The target was coenzyme PQQ synthesis protein D (PqqD) from Actinomycetes.

Target sequence: MMNFALAPEVSVTDTEHGTVLLDERTGRYWLLNGTGALALRALLDGTSPQGVVASLCQRFPDAGTAQVEQDVDNLLHALRTAKVAAS

Starting antibody Fv, numbered sequentially along each chain: VH: EVQLVESGGGLVQPGGSLRLSCAASGFTFSDYYMNWVRQAPGKGLEWVGQIYNKDYSYTTHYAESVKGRFTISRDDSKNSLYLQMNSLKTEDTAVYYCARLSDSGYSFDYWGQGTTVTVSS VL: DIVMTQTPLSLSVTPGQPASISCKSSQSPWIKEEDPNINWVLQKPGQSPQRLIYEASNRDSGVPDRFSGSGSGTDFTLKISRVEAEDVGVYYCMQNLYYPTFGQGTKLEIK

This is the structural model for those sequences.
Amino acid sequence: MMNFALAPEVSVTDTEHGTVLLDERTGRYWLLNGTGALALRALLDGTSPQGVVASLCQRFPDAGTAQVEQDVDNLLHALRTAKVAAS
Amino acid sequence: EVQLVESGGGLVQPGGSLRLSCAASGFTFSDYYMNWVRQAPGKGLEWVGQIYNKDYSYTTHYAESVKGRFTISRDDSKNSLYLQMNSLKTEDTAVYYCARLSDSGYSFDYWGQGTTVTVSS
Amino acid sequence: DIVMTQTPLSLSVTPGQPASISCKSSQSPWIKEEDPNINWVLQKPGQSPQRLIYEASNRDSGVPDRFSGSGSGTDFTLKISRVEAEDVGVYYCMQNLYYPTFGQGTKLEIK
Repeated sequence: MMNFALAPEVSVTDTEHGTVLLDERTGRYWLLNGTGALALRALLDGTSPQGVVASLCQRFPDAGTAQVEQDVDNLLHALRTAKVAAS
Repeated sequence: EVQLVESGGGLVQPGGSLRLSCAASGFTFSDYYMNWVRQAPGKGLEWVGQIYNKDYSYTTHYAESVKGRFTISRDDSKNSLYLQMNSLKTEDTAVYYCARLSDSGYSFDYWGQGTTVTVSS
Repeated sequence: DIVMTQTPLSLSVTPGQPASISCKSSQSPWIKEEDPNINWVLQKPGQSPQRLIYEASNRDSGVPDRFSGSGSGTDFTLKISRVEAEDVGVYYCMQNLYYPTFGQGTKLEIK
């Protein structure tokens, strides 16, 4: 269980308009599109970033692998930089 | 007062190596993510790379232009940030700045004075 | 990568007159913060860069109130209500939603 996790004060809520991450300590929040939400859920379930890329490429066969790799990396970076990731 | 002081710049030939240091003071260095940003003569600012703190296992990230050649490290016991530059190219000629990422994560709230690297035959 | 595009790249202003600098960011396809994360950095001649405006509209400590930042979505503006000689330098917008990227810079001169 050395996998990605959100900080304890961060909540995830699915809405009609997308998935929302809320930092309940600060009130800051982020909106994920459908693909971003799938990636986040896979990371939270313990899937490695490489495994997330493979899963997304299988689910969306028209997506370029290099672009999906970059987008997963960008997501992880954004979450860590905002200090909403536990590790 | 927050201070960031870069050192280690100089003249080096293409293909050579150089190590830059940034000494931090006036804040709890280990709590902050740190960055290198460079500026070629007469040009704009270009991000070089970032290092997290211990919370994310000191993970590093680099601009594509330096990936594989540059390595960022830090020593929290010495309040110091480092940039190891290998396989230097003439286009690496720049002033190199140490920059602290703000608590909110969106801006560089403090910058050092810079150290100059010249890569020339 | 998020691309930051500034206009104009050079601006020559009579002292006491207003100035306006525009910055546009590209979109993030997977995650975005509802509040803007655009920042403005000023580099005065011969000096290192310094933070000027953070989170689109918040002035850093010591920044005069003649400076204002605004904008939303992908379009942001830095305004100087009355340019003074000390305002000369290069202004960069930047973002750090993903990896940090800077605009090309806008050089402000006094004519």

All structures were predicted, and every effect on binding was estimated by scoring their interfaces rather than measured.

## Light Y98K

In CDR-L3, light Y98 lay against N74 and A78 of a target helix, and its backbone hydrogen-bonded to target H77. Mutation to lysine gave a far poorer predicted binder than the starting design, which remained the incumbent. The variant could not be placed confidently on the target. A flexible, charged side chain was probably a poor substitute for a ring covering the helix surface.

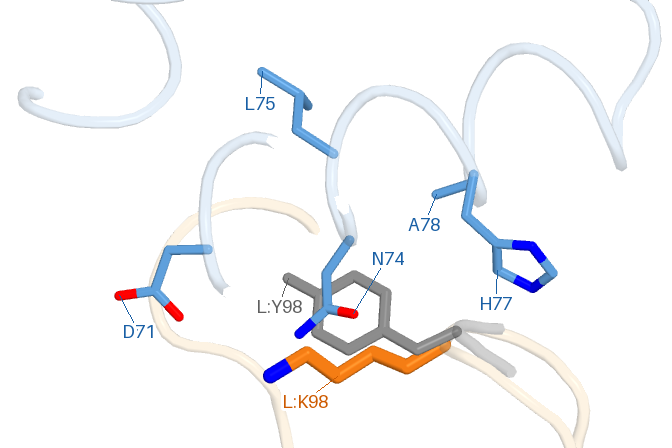
Light Y98K, with the old side chain in gray, the new one in orange, and target D71, N74, L75, H77 and A78 in blue. The close-ups each come from a single predicted structure, whose polar contacts are dashed; the text goes by what most predictions agree on, which may be fewer bonds.

## Heavy Y56V

Valine replaced heavy Y56, a CDR-H2 residue that rested on target R80, A85 and S87 and hydrogen-bonded to the backbone of R80 and A85. Predicted binding was reduced. Valine reached only R80, and heavy Y106 lost its hydrogen bond to target R28. The short, branched side chain apparently covered too little of this patch.

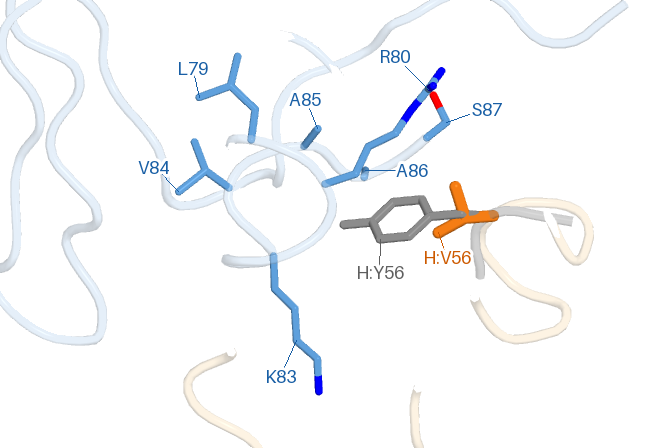
Heavy Y56V beside target R80, A85, S87 and their neighbors.

## Light Y99E

Light Y99 of CDR-L3, which hydrogen-bonded to target D73 and leaned against both D73 and H77, was changed to glutamate. The calculation strongly disfavored the variant. No reliable binding geometry emerged, but the loss of the ring and the arrival of a negative charge near the acidic D73 were plausible causes.

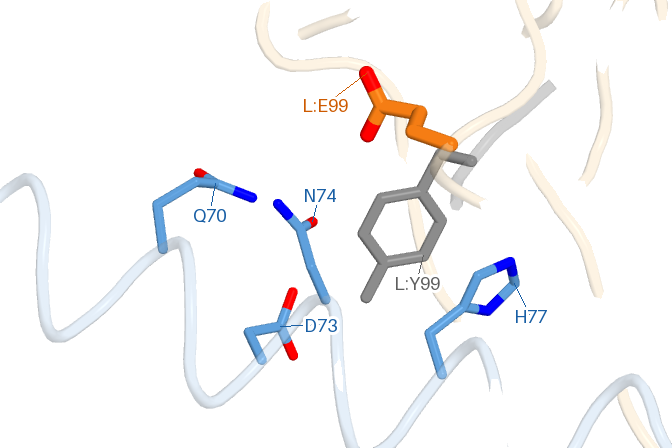
Light Y99E overlaid on the incumbent's pose, with target Q70, D73, N74 and H77.

## Heavy Y56L

This variant put leucine in place of heavy Y56, the tyrosine that spanned target R80, A85 and S87 and hydrogen-bonded to the backbone there. It was superior by the score and became the incumbent.

Leucine contacted target M2, R80 and S87. The tyrosine's hydrogen bonds were gone, as was one between heavy Y52 and target H77, so those bonds appeared dispensable. Leucine extends farther than valine, and its shape probably fitted the patch better than either that shorter side chain or the flat ring.

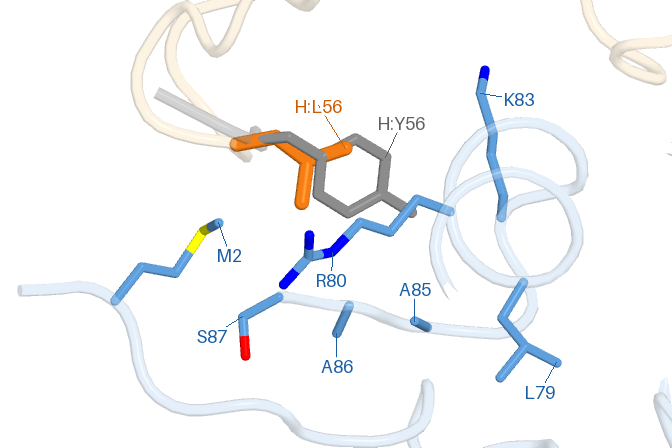
Heavy Y56L among target residues including M2, R80, A85 and S87.

## Heavy D55E

Heavy D55 in CDR-H2 only grazed target A86, and mutation to glutamate lengthened it while keeping its charge. By the model, this variant was less likely to bind than the new incumbent. Glutamate made the same marginal contact, so the contacts did not explain the decline.

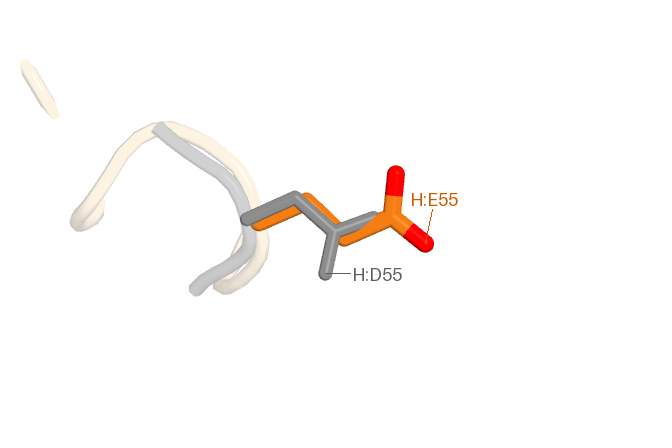
Heavy D55E, with no target residue near enough to be drawn.

## Light I31Y

In CDR-L1, light I31 nestled among the nonpolar target residues W30, L32, L75 and A78. With tyrosine in its place, predicted binding was greatly reduced. The model found no convincing arrangement of the complex. The ring may have been too bulky for this hydrophobic site, and burying its hydroxyl could have added a further cost.

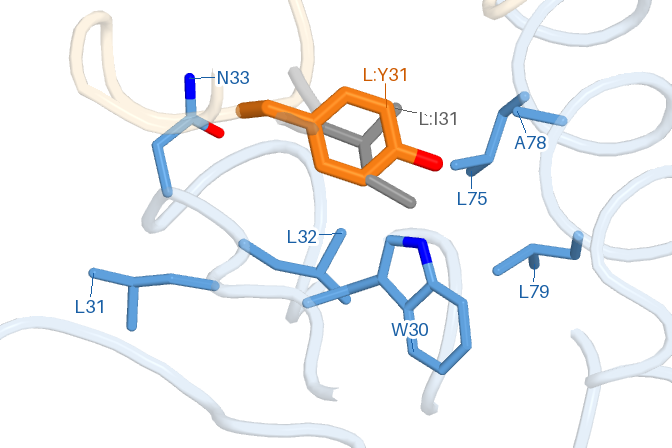
Light I31Y with surrounding target residues, including W30, L32, L75 and A78.

## Heavy Y106G

Mutation to glycine removed the side chain of heavy Y106, a CDR-H3 residue that hydrogen-bonded to target R28 and W30 and lay along R28. The variant was inferior by the score. Glycine kept no consistent contact with the target. The missing interactions probably accounted for this, although glycine may also have loosened the loop.

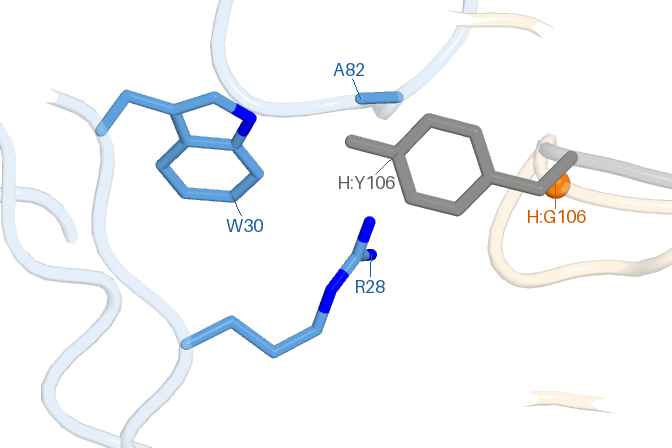
Heavy Y106G near target R28, W30 and A82.

## Light E33P

Light E33 in CDR-L1 formed a salt bridge with target R28 and touched target W30. Replacing it with proline improved predicted binding, and the mutation was carried forward alongside heavy Y56L.

Proline stayed against target W30, but the salt bridge disappeared and light K32 lost its packing against target L31. The contacts alone therefore did not explain the gain. Because proline restricts the backbone, it may have held the loop in a suitable shape, and a salt bridge can be worth little once the cost of stripping water from its charges is paid.

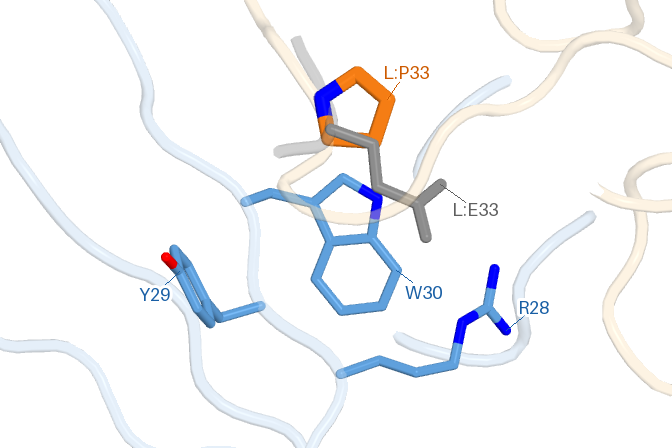
Light E33P beside target R28, Y29 and W30.

## Light I31F

Phenylalanine replaced light I31, which in the updated incumbent contacted target W30, L32, L75 and L79. The result was a much poorer predicted binder. Yet the ring kept those neighbors and also reached target L21 and A78, while light K32 regained its packing against target L31.

More contact evidently did not mean a better fit. Since phenylalanine has no hydroxyl, the likelier problem for both aromatic variants was ring size or shape in a site suited to isoleucine.

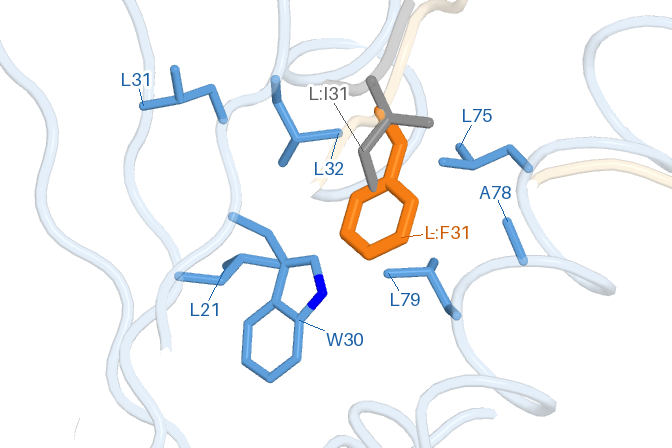
Light I31F among target L21, W30, L31, L32, L75, A78 and L79.

## Light E34F

Light E34 of CDR-L1 lay against Y29 on a target strand, their backbones joined by a hydrogen bond. Its mutation to phenylalanine was strongly disfavored by the calculation. Both the hydrogen bond and the packing persisted, leaving no explanation in the contacts. The position may have suited a polar or charged side chain better than a hydrophobic ring.

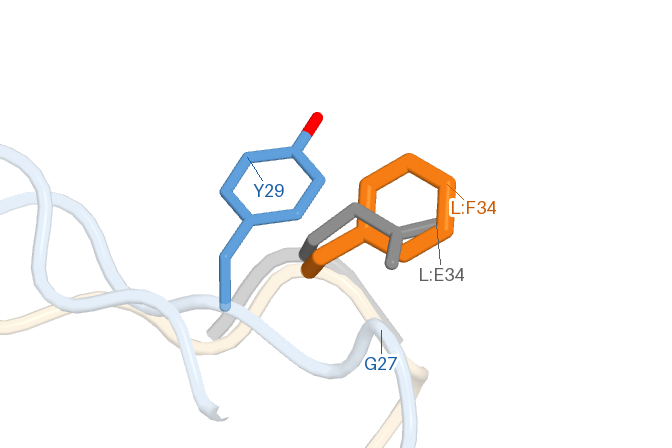
Light E34F next to target G27 and Y29.

## Heavy L101Y

Heavy L101, a CDR-H3 residue resting on target T81, was mutated to tyrosine. The model rated the variant less likely to bind than the incumbent.

Tyrosine kept the contact and added a hydrogen bond to the T81 backbone. Heavy H61 also met target H77, and heavy Y106 settled against target W30 and A82. However, hydrogen bonds from heavy Y106 to target W30 and from light Y99 to target D73 were lost. The larger ring may have disturbed more than it contributed.

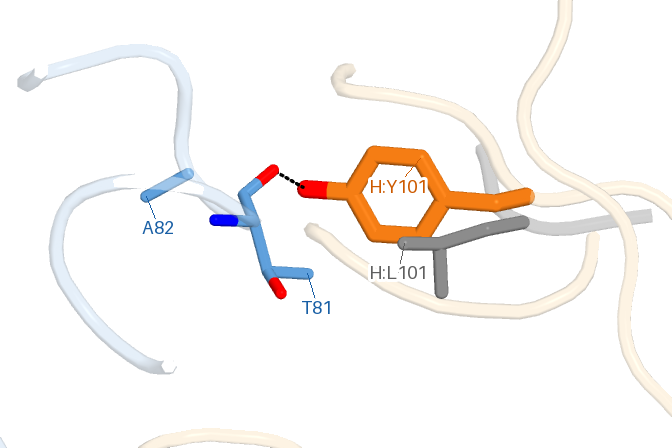
Heavy L101Y with target T81 and A82.

## Heavy L56N

The incumbent's heavy L56, in contact with target R80 and S87, was exchanged for the similarly sized but polar asparagine. Predicted binding was reduced, and leucine was retained.

Asparagine merely brushed S87. Heavy Y33 gained a hydrogen bond to the backbone of target R80 but lost its packing against T81 and K83, and heavy Y52 also parted from T81. Taken with the valine result, this suggested that the position needed both reach and nonpolar surface.

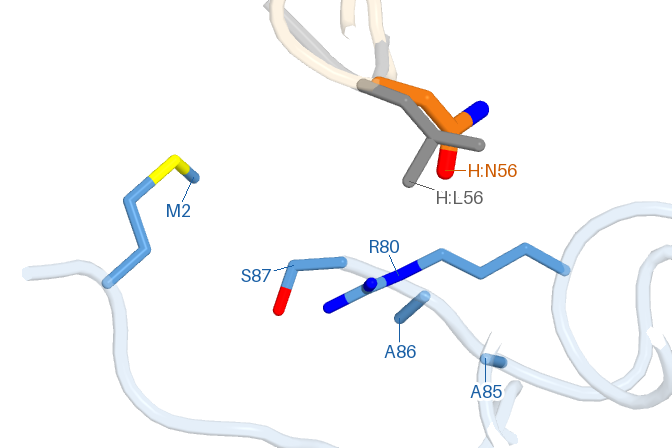
Heavy L56N near target M2, R80, A85, A86 and S87.

## Light E34W

Tryptophan was substituted for light E34, the residue that touched target Y29 and paired with its backbone. This variant was far inferior by the score.

The binder shifted on the target, and the new ring lay against target W30, A78, L79 and A82. Light W30 lost its backbone pairing with target N33 and its contacts with G36 and A39, gaining a hydrogen bond to T35 and contact with F60. The rearrangement may have been costly, but phenylalanine had fared badly without it, which pointed to a shared penalty for trading glutamate for an aromatic residue.

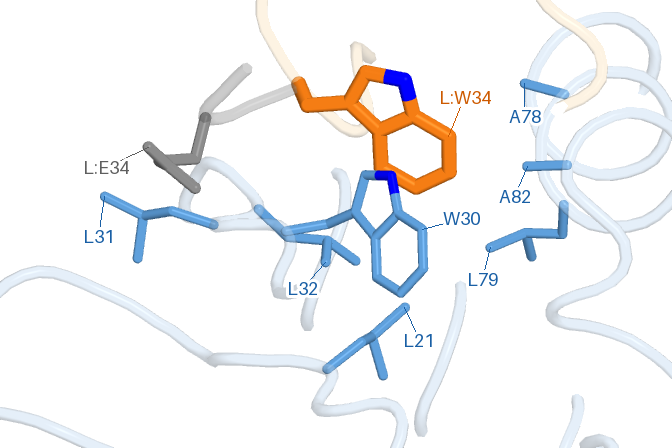
Light E34W with the earlier binder overlaid on the new pose, near target residues including W30, A78, L79 and A82.

## Light Y98P

Light Y98, still covering target N74 and A78, was changed to proline. By the model, the variant was much less likely to bind. Proline touched N74 and made a backbone hydrogen bond to target H77, which heavy H61 now also contacted, but it did not reach A78. As with lysine, loss of the broad aromatic face was the likely cause.

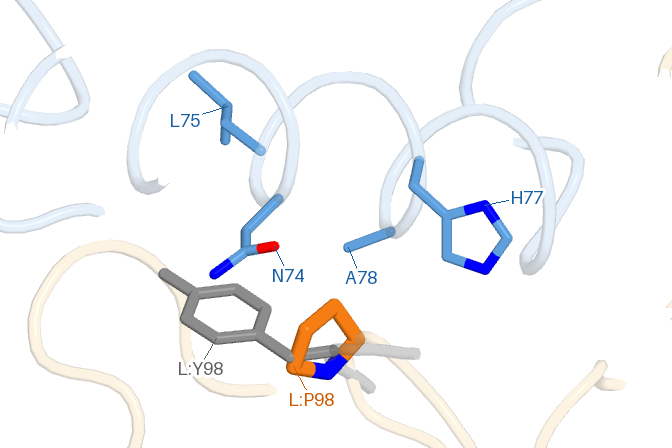
Light Y98P beside target N74, L75, H77 and A78.

## Heavy Y52V

In CDR-H2, heavy Y52 lay across target R80 and T81. Shortening it to valine produced a poorer predicted binder. Valine had no lasting contact with the target. Heavy Y33 gained a hydrogen bond to the R80 backbone, and heavy H61 and light K32 met target H77 and L31, respectively, but these additions apparently did not make up for the ring.

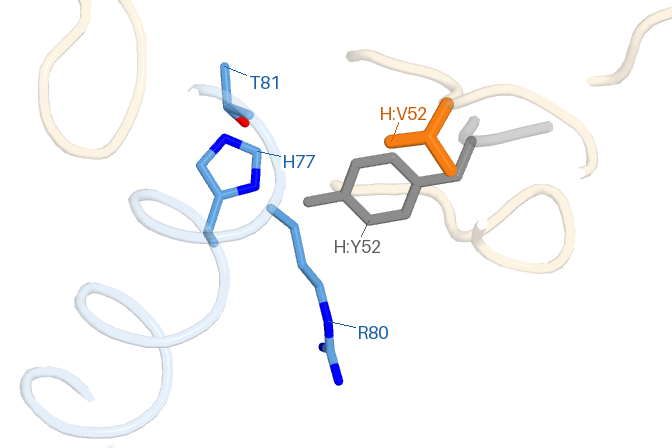
Heavy Y52V with target H77, R80 and T81.

## Heavy S57W

Heavy S57, a small CDR-H2 residue in glancing contact with target M2, was enlarged to tryptophan. Predicted binding was sharply reduced. The model gave no trustworthy placement of the complex, so the cause remained uncertain. The indole may have crowded the target's chain ends or distorted its own loop.

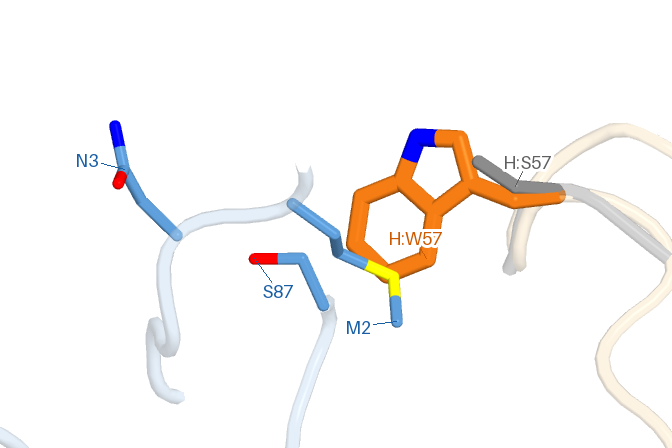
Heavy S57W overlaid on the incumbent's pose, with target M2, N3 and S87.

## Heavy Y106M

Methionine replaced heavy Y106, which in the incumbent hydrogen-bonded to target W30. The calculation disfavored the mutation. Methionine only skimmed target R28 and W30, and the hydrogen bond was absent. Together with the glycine variant, this suggested that tyrosine's rigid ring and hydroxyl supplied something that flexible bulk could not.

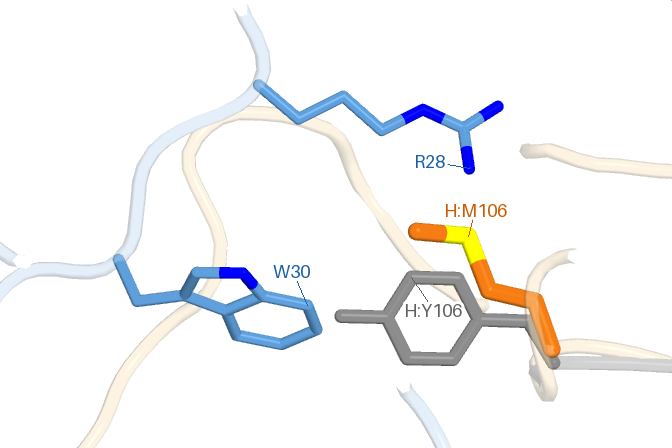
Heavy Y106M beside target R28 and W30.

## The resulting design

The best design carried heavy Y56L and light E33P and was a far better predicted binder than the start, with a confidently modelled interface.

Final sequence: VH: EVQLVESGGGLVQPGGSLRLSCAASGFTFSDYYMNWVRQAPGKGLEWVGQIYNKDLSYTTHYAESVKGRFTISRDDSKNSLYLQMNSLKTEDTAVYYCARLSDSGYSFDYWGQGTTVTVSS VL: DIVMTQTPLSLSVTPGQPASISCKSSQSPWIKPEDPNINWVLQKPGQSPQRLIYEASNRDSGVPDRFSGSGSGTDFTLKISRVEAEDVGVYYCMQNLYYPTFGQGTKLEIK

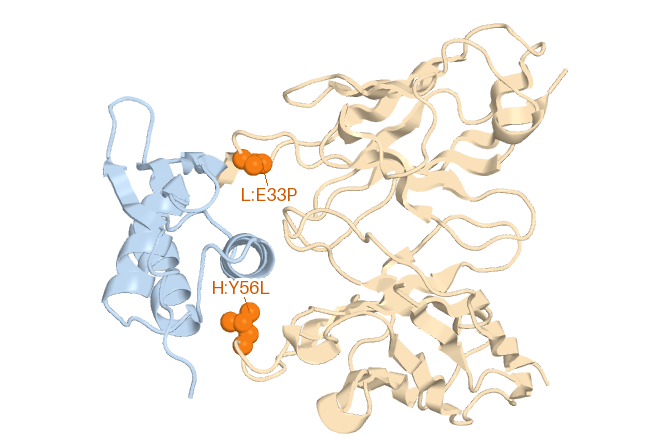
The whole final complex, with the target in pale blue, the binder in pale orange, and the side chains changed by heavy Y56L and light E33P as orange spheres.

## What the predictions favored

CDR-L1 carried much of the modelled interface. The backbones of light W30, K32 and E34 paired with target N33, L31 and Y29, respectively. The side chain of light W30, which was never varied, lodged among helical target residues including A39, L56, V72 and L75. In this loop the predictions favored aliphatic isoleucine at light 31, proline over a salt-bridging glutamate at light 33, and glutamate over aromatic residues at light 34.

Along the target helix from D73 to T81, they favored tyrosines at light 98, light 99 and heavy 52, with the smaller leucine at heavy 101. Heavy 56 was best served by leucine, nonpolar and long enough to span target R80 and S87, and heavy 106 by a tyrosine able to hydrogen-bond to target W30.

The calculations argued against removing the tyrosines at those positions, placing an acid near target D73, lengthening heavy D55, or introducing rings at light 31, light 34, heavy 57 or heavy 101. Side chains of suitable shape and polarity appeared to matter more for predicted binding than added contacts or hydrogen bonds.